# Reading a minibinder's interface with a MarR regulator

A phenylalanine sits on one of the target's helices, its aromatic ring neighboured by small alanines and a long, positively charged lysine. This mixed surface belongs to a bacterial transcriptional regulator of the MarR family, and the design facing it is a 75-residue minibinder.

Target sequence: MSQKPSVKRINDKLIRVYTDILRMEEEELRKSQFRDLGIKEMHTIDAIGIHATPSSSDVAKRLHVTQGTLSVAINNLARKGYVERLHLESDKRVVNLRLSRKGRLMYRAHLAFHQKMVASFVKGFTEPQIELIERALDNLNEFIDEYRH

Starting binder: MSKREEELEKLFSFVGDVFQETDDFSFDAVAKLAEVVDDNPDASVEEILEKIYEAAKDPKGKKKVEEYLKEVKKQ

Co-folded model of the target and the binder:
């Protein structure tokens, strides 16, 4: 028997944290002026960025979705008043995206939620201990990136 | 990301504690601050905090803003 008890405890905590964070985000959306948004739309707003005008292609890559899937989400966000499309006159196939005023409000609210959560997560740790946590998260991100191949 | 944006992000994470008697974080509380920031694109974080201080009606929230202003000015 080679399974370590600490690995089981980390796994149990990881599953709970992932599930509970998404549920908390959904609850905060539902209670707010942004209740017309779903979680995926909120994450699309994050991927666009508050002071940026990325192409729709770049945003699709950031979200790991097809451009068709993103186009549907952007149509909904534009109709709801969160996102604006910018077309180049010389090439209308190039679509850049920008947050509207309401999109910027949502972006900041969501970022503040995560920053408050992260501050609680790292409370009481020294800077070297936080760096160790960062390396563990990097390992998980590498696994996720390799798994998508 | 600019130094101003880094300071704003810290301010936004603080805001949920300031505008509500329950001290509960809420998206709507942050949105109110974000409106002030969006309406004052050239304002420093200190200037934004001063606007919040003058607009705040709750004595506890006003005191918390004043304490945060002292911390910002020391840096």
């Amino acid at each position: 028997m080679s399974q370590k008890p600490s690995v089981k405890r980390i796994n149990d905590k990881l599953i709970r944290v992932y599930t509970d964070i998404l549920r908390m985000e959904e609850e905060e959306l539902r209670k707010s002026q942004f209740r017309d948004l779903g979680i995926k739309e909120m994450h699309t707003i994050d991927a666009i960025g508050i002071h940026a005008t990325p192409s729709s292609s770049d945003v699709a890559k950031r979200l790991h979705v097809t451009q068709g899937t993103l186009s549907v989400a952007i149509n909904n966000l534009a109709r709801k008043g969160y996102v604006e499309r910018l077309h180049l006159e010389s090439d209308k196939r190039v679509v850049n995206l920008r947050l509207s005023r309401k999109g910027r409000l949502m972006y900041r609210a969501h970022l503040a939620f995560h920053q408050k959560m992260v501050a609680s997560f790292v409370k009481g740790f020294t800077e070297p201990q936080i760096e160790l946590i960062e390396r563990a998260l990097d390992n998980l991100n590498e696994f996720i990136d390799e798994y998508r191949h | 990301m600019s130094k101003r944006e880094e300071e704003l992000e810290k301010l936004f994470s603080f805001v949920g504690d300031v505008f509500q008697e329950t001290d509960d974080f809420s998206f709507d509380a942050v949105a109110k601050l974000a409106e002030v920031v969006d309406d004052n694109p050239d304002a420093s974080v200190e200037e934004i905090l001063e606007k919040i201080y003058e607009a705040a009606k709750d004595p506890k929230g006003k005191k918390k803003v004043e304490e945060y202003l002292k911390e910002v000015k020391k840096q």

Every structure here is computed, and every gain or loss in binding is a prediction with no measurement behind it. Replacements are always in the binder, and each trial modifies the current lead, the best design so far.

## The binder's loop and flanking helices

Trial 1. Good or bad for predicted binding: Phe25 to Trp, Val30 to Asp and Asp38 to Glu?

Result: Bad. In the binder's loop, Trp25 keeps target Phe113 and Lys116 but loses Ala112. On the second helix, Asp30 gains a salt bridge to target Lys116, while Glu38 keeps the bridge to Arg104 and drops the one to Arg101. Placing a charge against target Ala109 and Ala112 may be costly, though no replacement is isolated.

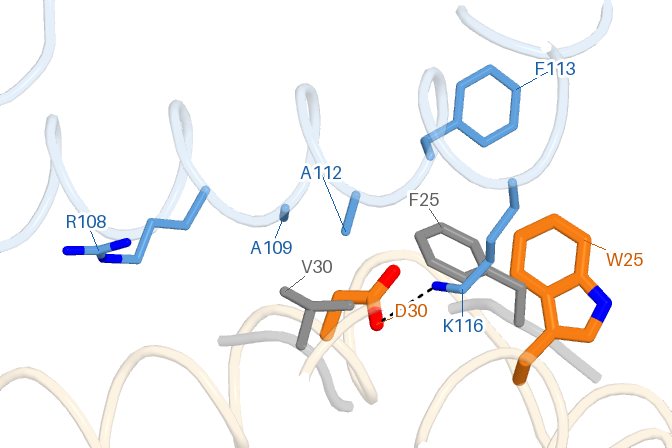
Val30 to Asp and Phe25 to Trp, with old side chains gray, new ones orange, and target residues including Ala112, Phe113 and Lys116 blue. Here and below, any dashes link polar atoms that lie close in one sampled model; the text goes by what most predictions agree on, which may be fewer bonds.

Trial 2. Does Phe12 to Ala hurt predicted binding?

Result: Yes, severely. Phe12, on the first helix, lies against target Arg108, and with alanine the binder has no reliable placement. A methyl group is probably too short to supply that support.

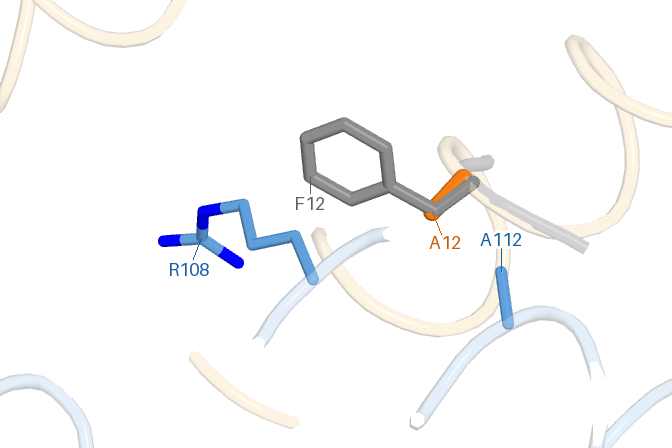
Phe12 to Ala, overlaid on the earlier pose, near target Arg108 and Ala112.

Trial 3. Is the predicted effect of Glu35 to Trp on affinity positive, negative, or null?

Result: Essentially null. This second-helix position touches target Leu105 either way, and tryptophan also reaches Arg101. The extra surface brings no clear benefit, so the starting design stays the lead.

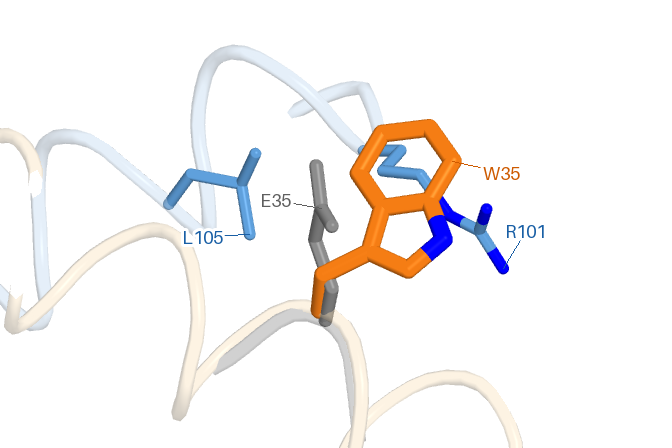
Glu35 to Trp beside target Arg101 and Leu105.

Trial 4. Good or bad in the model: Glu5 to Leu, Phe25 to Leu and Phe27 to Arg?

Result: Very bad, with no dependable binding arrangement. Leucine cannot reproduce Glu5's hydrogen bond to target His51 or its salt bridge to Arg108, and position 25 loses its ring. Phe27, on the second helix, occupies a largely hydrophobic pocket that includes target Leu29, Met42, Met106 and Phe113. Burying arginine there is a plausible culprit, but the three effects cannot be separated.

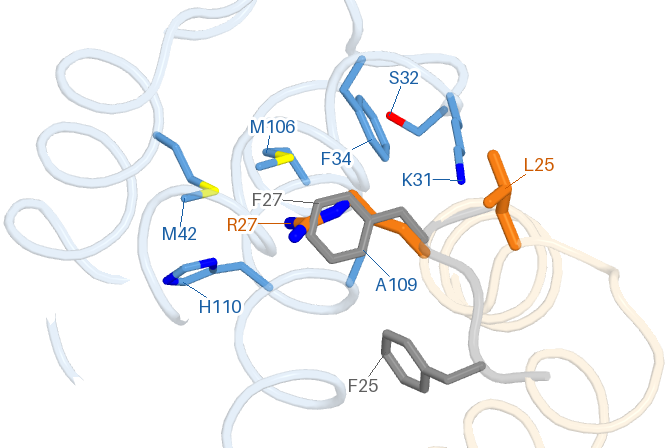
Phe27 to Arg and Phe25 to Leu, with target residues including Phe34, Met42, Met106 and His110.

Trial 5. Do Glu5 to Asp, Ala34 to Ile and Val37 to Ser hurt computed binding?

Result: Yes, greatly, and the model finds no convincing complex. Aspartate shortens the reach toward target His51 and Arg108. Isoleucine may crowd target Leu105 and Arg108 where Ala34 fits, while Val37 only grazes Arg108. Any of these changes could contribute.

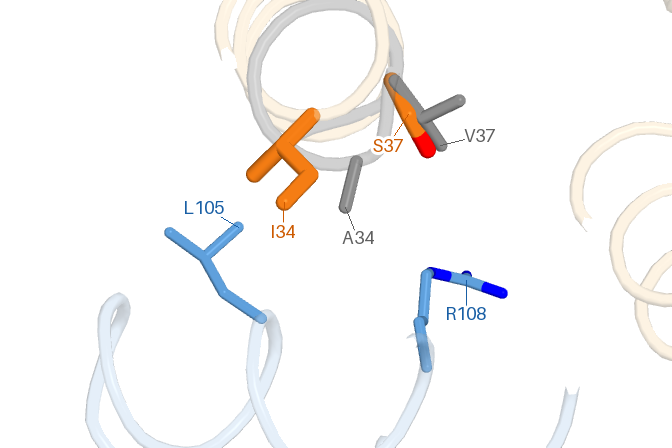
Ala34 to Ile and Val37 to Ser, overlaid on the earlier pose, beside target Leu105 and Arg108.

## Target Arg108 and the surface around Phe113

Trial 6. Is the predicted effect of Phe12 to Lys positive, negative, or null?

Result: Positive, and this becomes the current lead. Lysine still rests against target Arg108 despite their like charges, perhaps because its long chain supplies surface that alanine lacks. The backbones of binder Gln20 and Thr22 gain hydrogen bonds to target Lys116, while Glu5 loses its links to His51 and Arg108. The benefit may come from this rearrangement, since the local charges do not explain it.

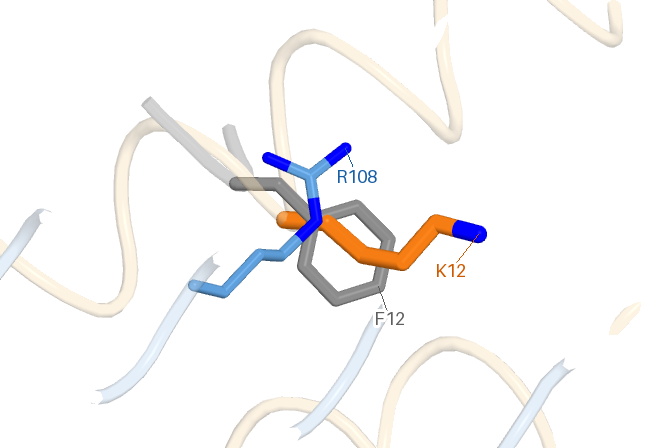
Phe12 to Lys beside target Arg108, with the old binder overlaid on the new pose.

Trial 7. Good or bad for modelled binding: Phe27 to Trp?

Result: Bad. Tryptophan keeps most of the pocket contacts but loses target Ser32 and Phe34. The larger ring seems to fit less well.

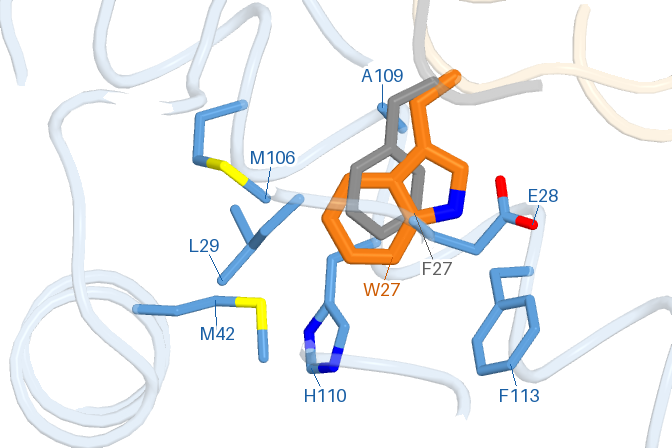
Phe27 to Trp among target Leu29, Met42, Met106, His110 and Phe113.

Trial 8. Does Phe25 to Ala hurt predicted binding?

Result: Yes, by a wide margin. The ring covers target Glu28, Ala112, Phe113 and Lys116, whereas alanine meets Lys31 and Ser32 instead. Binder Lys12 also leaves target Arg108. New polar links to target Lys116 and Glu28 do not compensate, suggesting that the ring helps seat the whole binder.

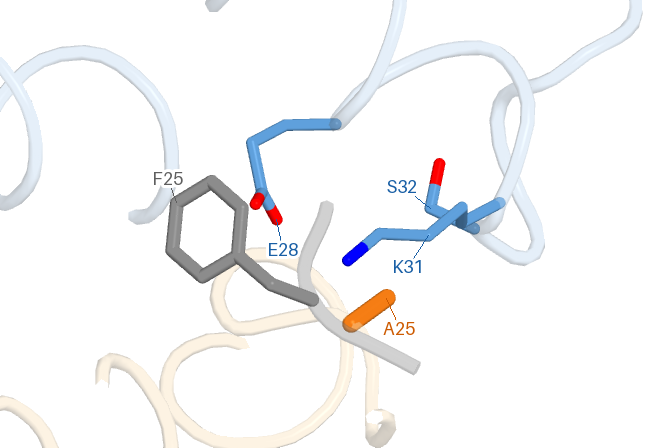
Phe25 to Ala near target Glu28, Lys31 and Ser32, with the old binder overlaid on the new pose.

Trial 9. Is the computed effect of Glu21 to Gln positive, negative, or null?

Result: About null, so the lead is unchanged. At the end of the first helix, Glu21 merely brushes target Lys116, and glutamine makes no lasting contact. Nearby contacts shuffle, but this charge appears dispensable.

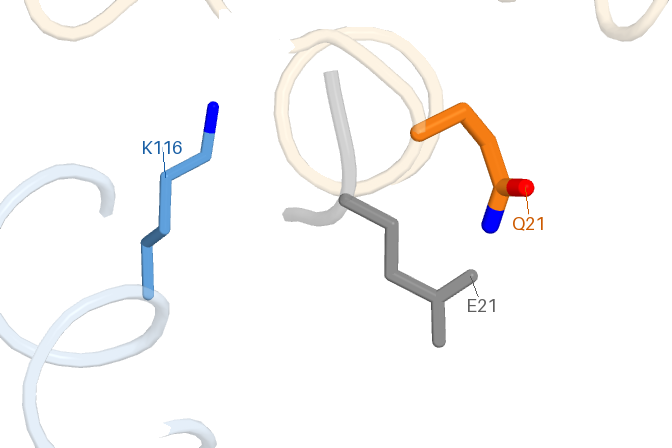
Glu21 to Gln near target Lys116.

## The target's Gln33 loop and the adjoining pocket

Trial 10. Good or bad for predicted binding: Asp28 to Leu?

Result: Very bad, leaving no trustworthy pose. Asp28, on the second helix, sits against target Ser32 and hydrogen-bonds to both the backbone and side chain of Gln33. Leucine's side chain cannot form those bonds, which likely explains the loss.

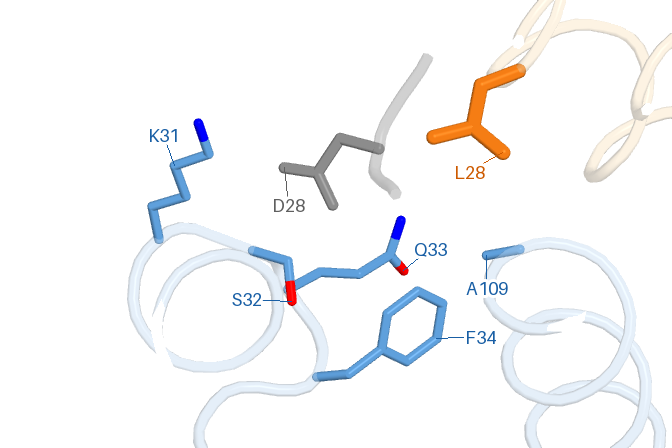
Asp28 to Leu, overlaid on the earlier pose, beside target Ser32, Gln33 and Phe34.

Trial 11. Do Lys12 to Ala, Ser26 to Leu and Ala31 to Ser hurt modelled binding?

Result: Yes, heavily, and the binder's placement becomes uncertain. Position 12 loses its reach toward target Arg108, Ser26 gives way to a bulkier residue near target Glu28, and position 31 turns polar against target Phe34. Alanine at 12 is suspect after trial 2, although the others may contribute.

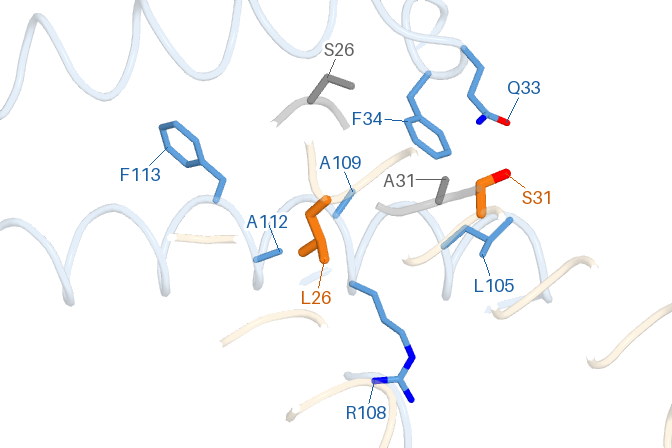
Ala31 to Ser and Ser26 to Leu, overlaid on the earlier pose, with target residues including Gln33, Phe34 and Phe113.

Trial 12. Is the predicted effect of Phe19 to Tyr, Ala31 to Ile and Pro41 to Glu positive, negative, or null?

Result: Positive, and all three join Lys12 in the current lead. On the first helix, Tyr19 retains a backbone hydrogen bond to target Lys116 and adds packing against Ala112, Phe113 and Lys116. On the second, Ile31 extends beyond target Phe34 to Gln33, Leu105 and Ala109. Loop position 41 has no persistent target contact before or after. Fuller packing plausibly helps, but no single replacement can take the credit.

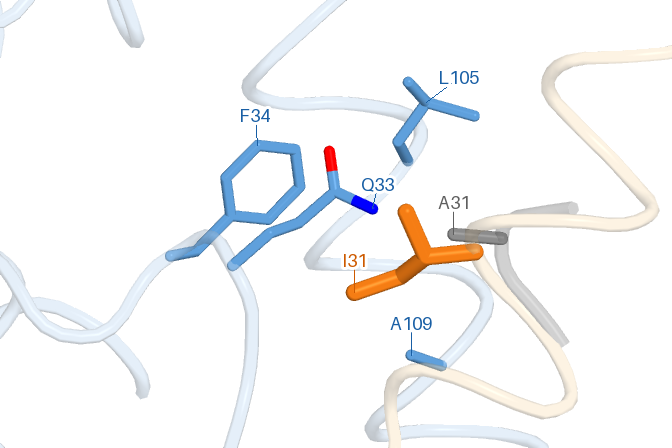
Ala31 to Ile among target Gln33, Phe34, Leu105 and Ala109.

Trial 13. Good or bad in the model: Asp23 to Pro, Phe27 to Trp and Asp42 to Gly?

Result: Bad. Loop position 23 still only skims target Lys116, and 42 remains out of steady contact. Trp27 adds target Glu25 and a backbone hydrogen bond to Glu28, but binder Tyr19 loses target Phe113 and binder Asp28 loses target Ser32. The bigger ring may displace its neighbours, though the loop changes could also matter.

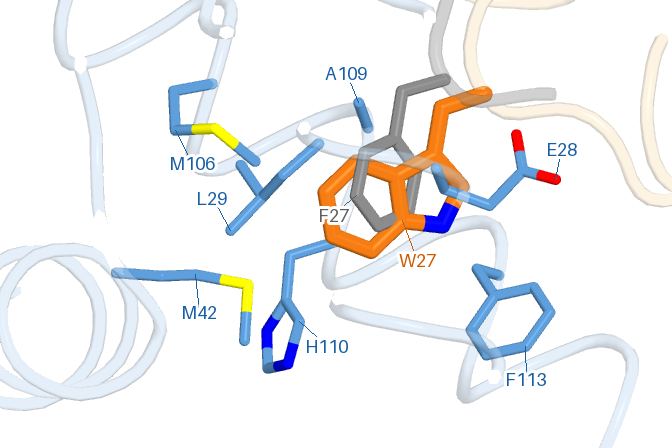
Phe27 to Trp with target Glu28, Leu29, Met42, Met106 and Phe113.

Trial 14. Do Lys12 to Gly, Gly16 to Asp and Asp23 to Gly hurt predicted binding?

Result: Yes, sharply, and no credible complex emerges. Glycine removes the side chain lying against target Arg108. Gly16 has no steady target contact and Asp23 hardly any, but changing them could alter the first helix or loosen the loop. The cause remains unresolved.

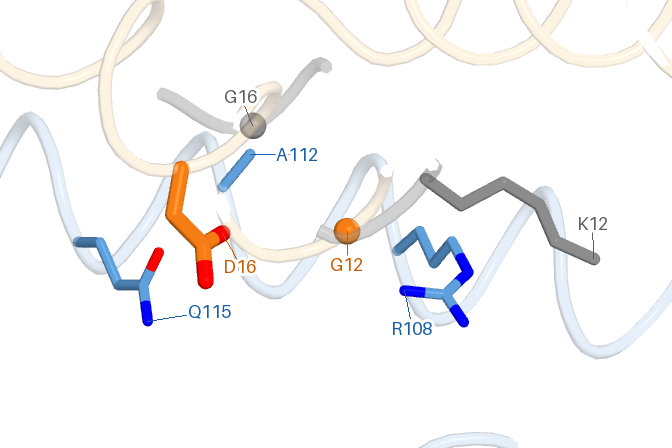
Gly16 to Asp and Lys12 to Gly, overlaid on the earlier pose, near target Arg108, Ala112 and Gln115.

Trial 15. Is the computed effect of Phe27 to Trp alone, now in the Tyr19 and Ile31 lead, positive, negative, or null?

Result: Negative. Tryptophan again gains target Glu25 and the backbone bond to Glu28. However, binder Asp28 loses target Ser32 and its bond to the Gln33 backbone, and binder Val30 leaves target Arg108. This supports the reading that the pocket suits phenylalanine's size.

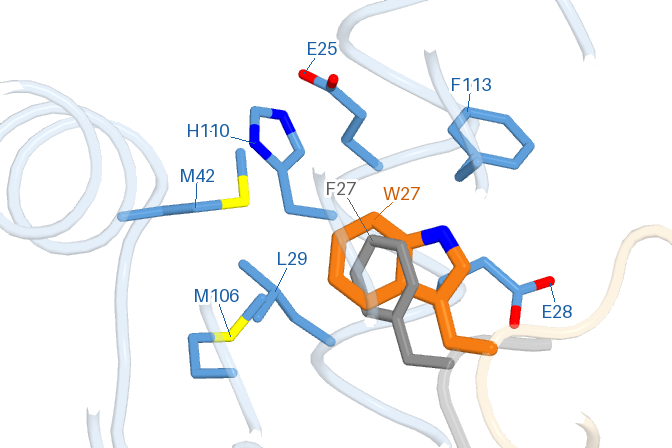
Phe27 to Trp with target Glu25, Glu28, Met42, Met106 and Phe113.

## Around target Phe34 and Lys116

Trial 16. Good or bad for predicted binding: Lys12 to Gln, Ile31 to Leu and Glu35 to Val?

Result: Very bad. Gln12 stays against target Arg108 without the like-charge pairing. Leu31 keeps target Phe34 and Ala109 but loses Gln33 and Leu105, and Val35 also gives up Leu105. Binder Asp28 loses its bond to the target's Gln33 backbone. Uncovering Leu105 may matter, though these replacements are not tested separately.

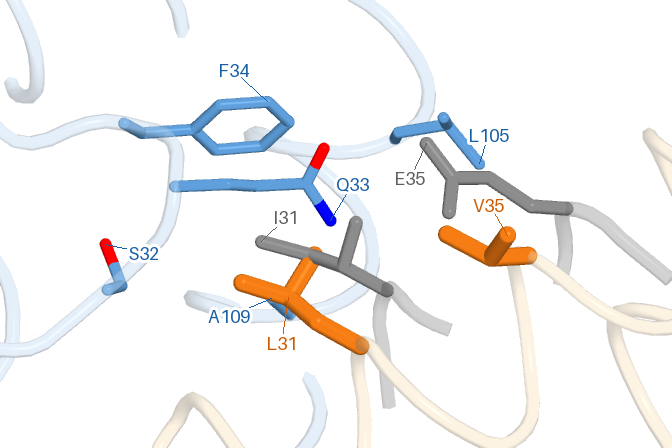
Ile31 to Leu and Glu35 to Val near target Gln33, Phe34, Leu105 and Ala109.

Trial 17. Does Thr22 to Leu hurt modelled binding?

Result: Yes, substantially. This loop threonine hydrogen-bonds to target Lys116 through both its backbone and its hydroxyl. Leucine keeps only the backbone bond, and binder Val30 loses target Arg108. The hydroxyl probably helps hold the loop against the lysine.

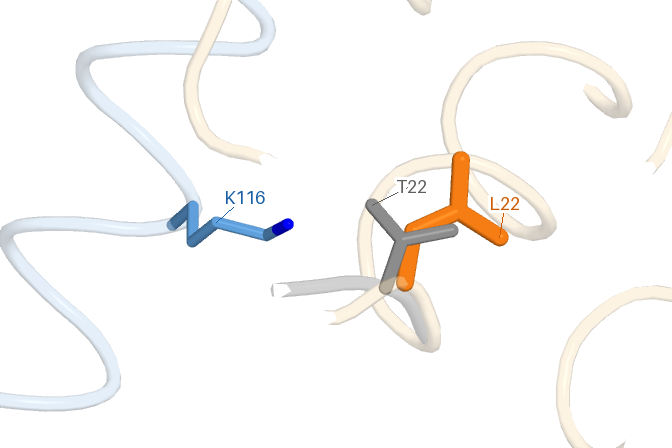
Thr22 to Leu beside target Lys116.

Trial 18. Is the predicted effect of Asp28 to Asn positive, negative, or null?

Result: Negative. Asparagine stays against target Ser32, but its hydrogen bond goes to the backbone of Lys31 instead of Gln33. Binder Ile31 also loses target Gln33. Together with the larger loss for leucine, this suggests that polarity helps and a carboxylate suits the site best.

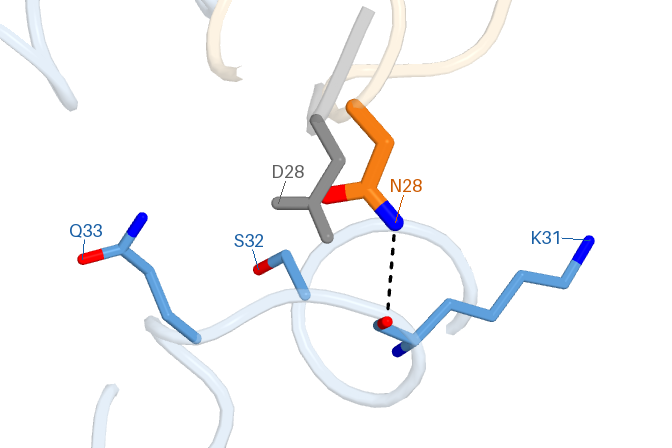
Asp28 to Asn beside target Lys31, Ser32 and Gln33.

Trial 19. Good or bad for computed binding: Tyr19 to Ile, Thr22 to Ser and Phe25 to Ile?

Result: Very bad. Ile19 scarcely reaches target Ala112 and Lys116 and loses Phe113. Ser22 keeps only the backbone bond to Lys116 despite having a hydroxyl, while Ile25 still touches Phe113 and Lys116. Removing both rings and threonine's side-chain bond probably weakens this patch, in unknown proportions.

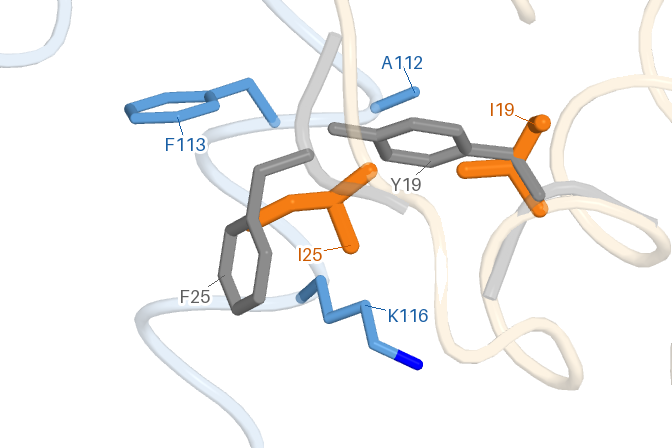
Tyr19 to Ile and Phe25 to Ile against target Ala112, Phe113 and Lys116.

## The whole interface

The best design comes from trial 12 and carries Phe12 to Lys, Phe19 to Tyr, Ala31 to Ile and Pro41 to Glu. It is predicted to bind far better than the start, with a confidently modelled interface.

Final binder: MSKREEELEKLKSFVGDVYQETDDFSFDAVIKLAEVVDDNEDASVEEILEKIYEAAKDPKGKKKVEEYLKEVKKQ

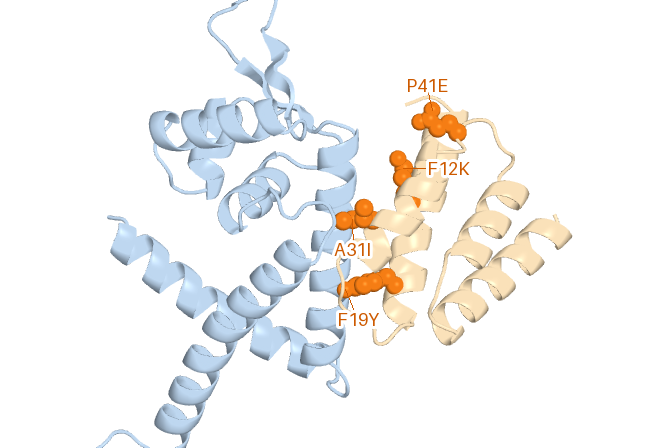
The final complex, with the target pale blue, the binder pale orange and side chains that differ from the start as orange spheres.

The predictions favor a hydrophobic centre held by specific polar contacts. Binder Phe27 fills the pocket formed by target Leu29, Met42, Met106, Ala109, His110 and Phe113, while binder Phe25 and Tyr19 cover target Phe113 and Lys116. Binder Ile31 spans target Phe34, Leu105 and Ala109, although the evidence for Ile31 and Tyr19 comes only from combined replacements.

Around that centre, the model prefers aspartate at binder position 28 for the target's Gln33 backbone and threonine at 22 for target Lys116. At 12 it favors a long side chain against target Arg108, with lysine the best tried. Positions 21 and 35 tolerate glutamine and tryptophan, respectively, without gain.

The changes to avoid, on these predictions, are shrinking position 12 or 25 to alanine, enlarging Phe27 to tryptophan, exchanging Asp28 for asparagine, and putting leucine in place of the hydrogen-bonding side chains at 22 or 28.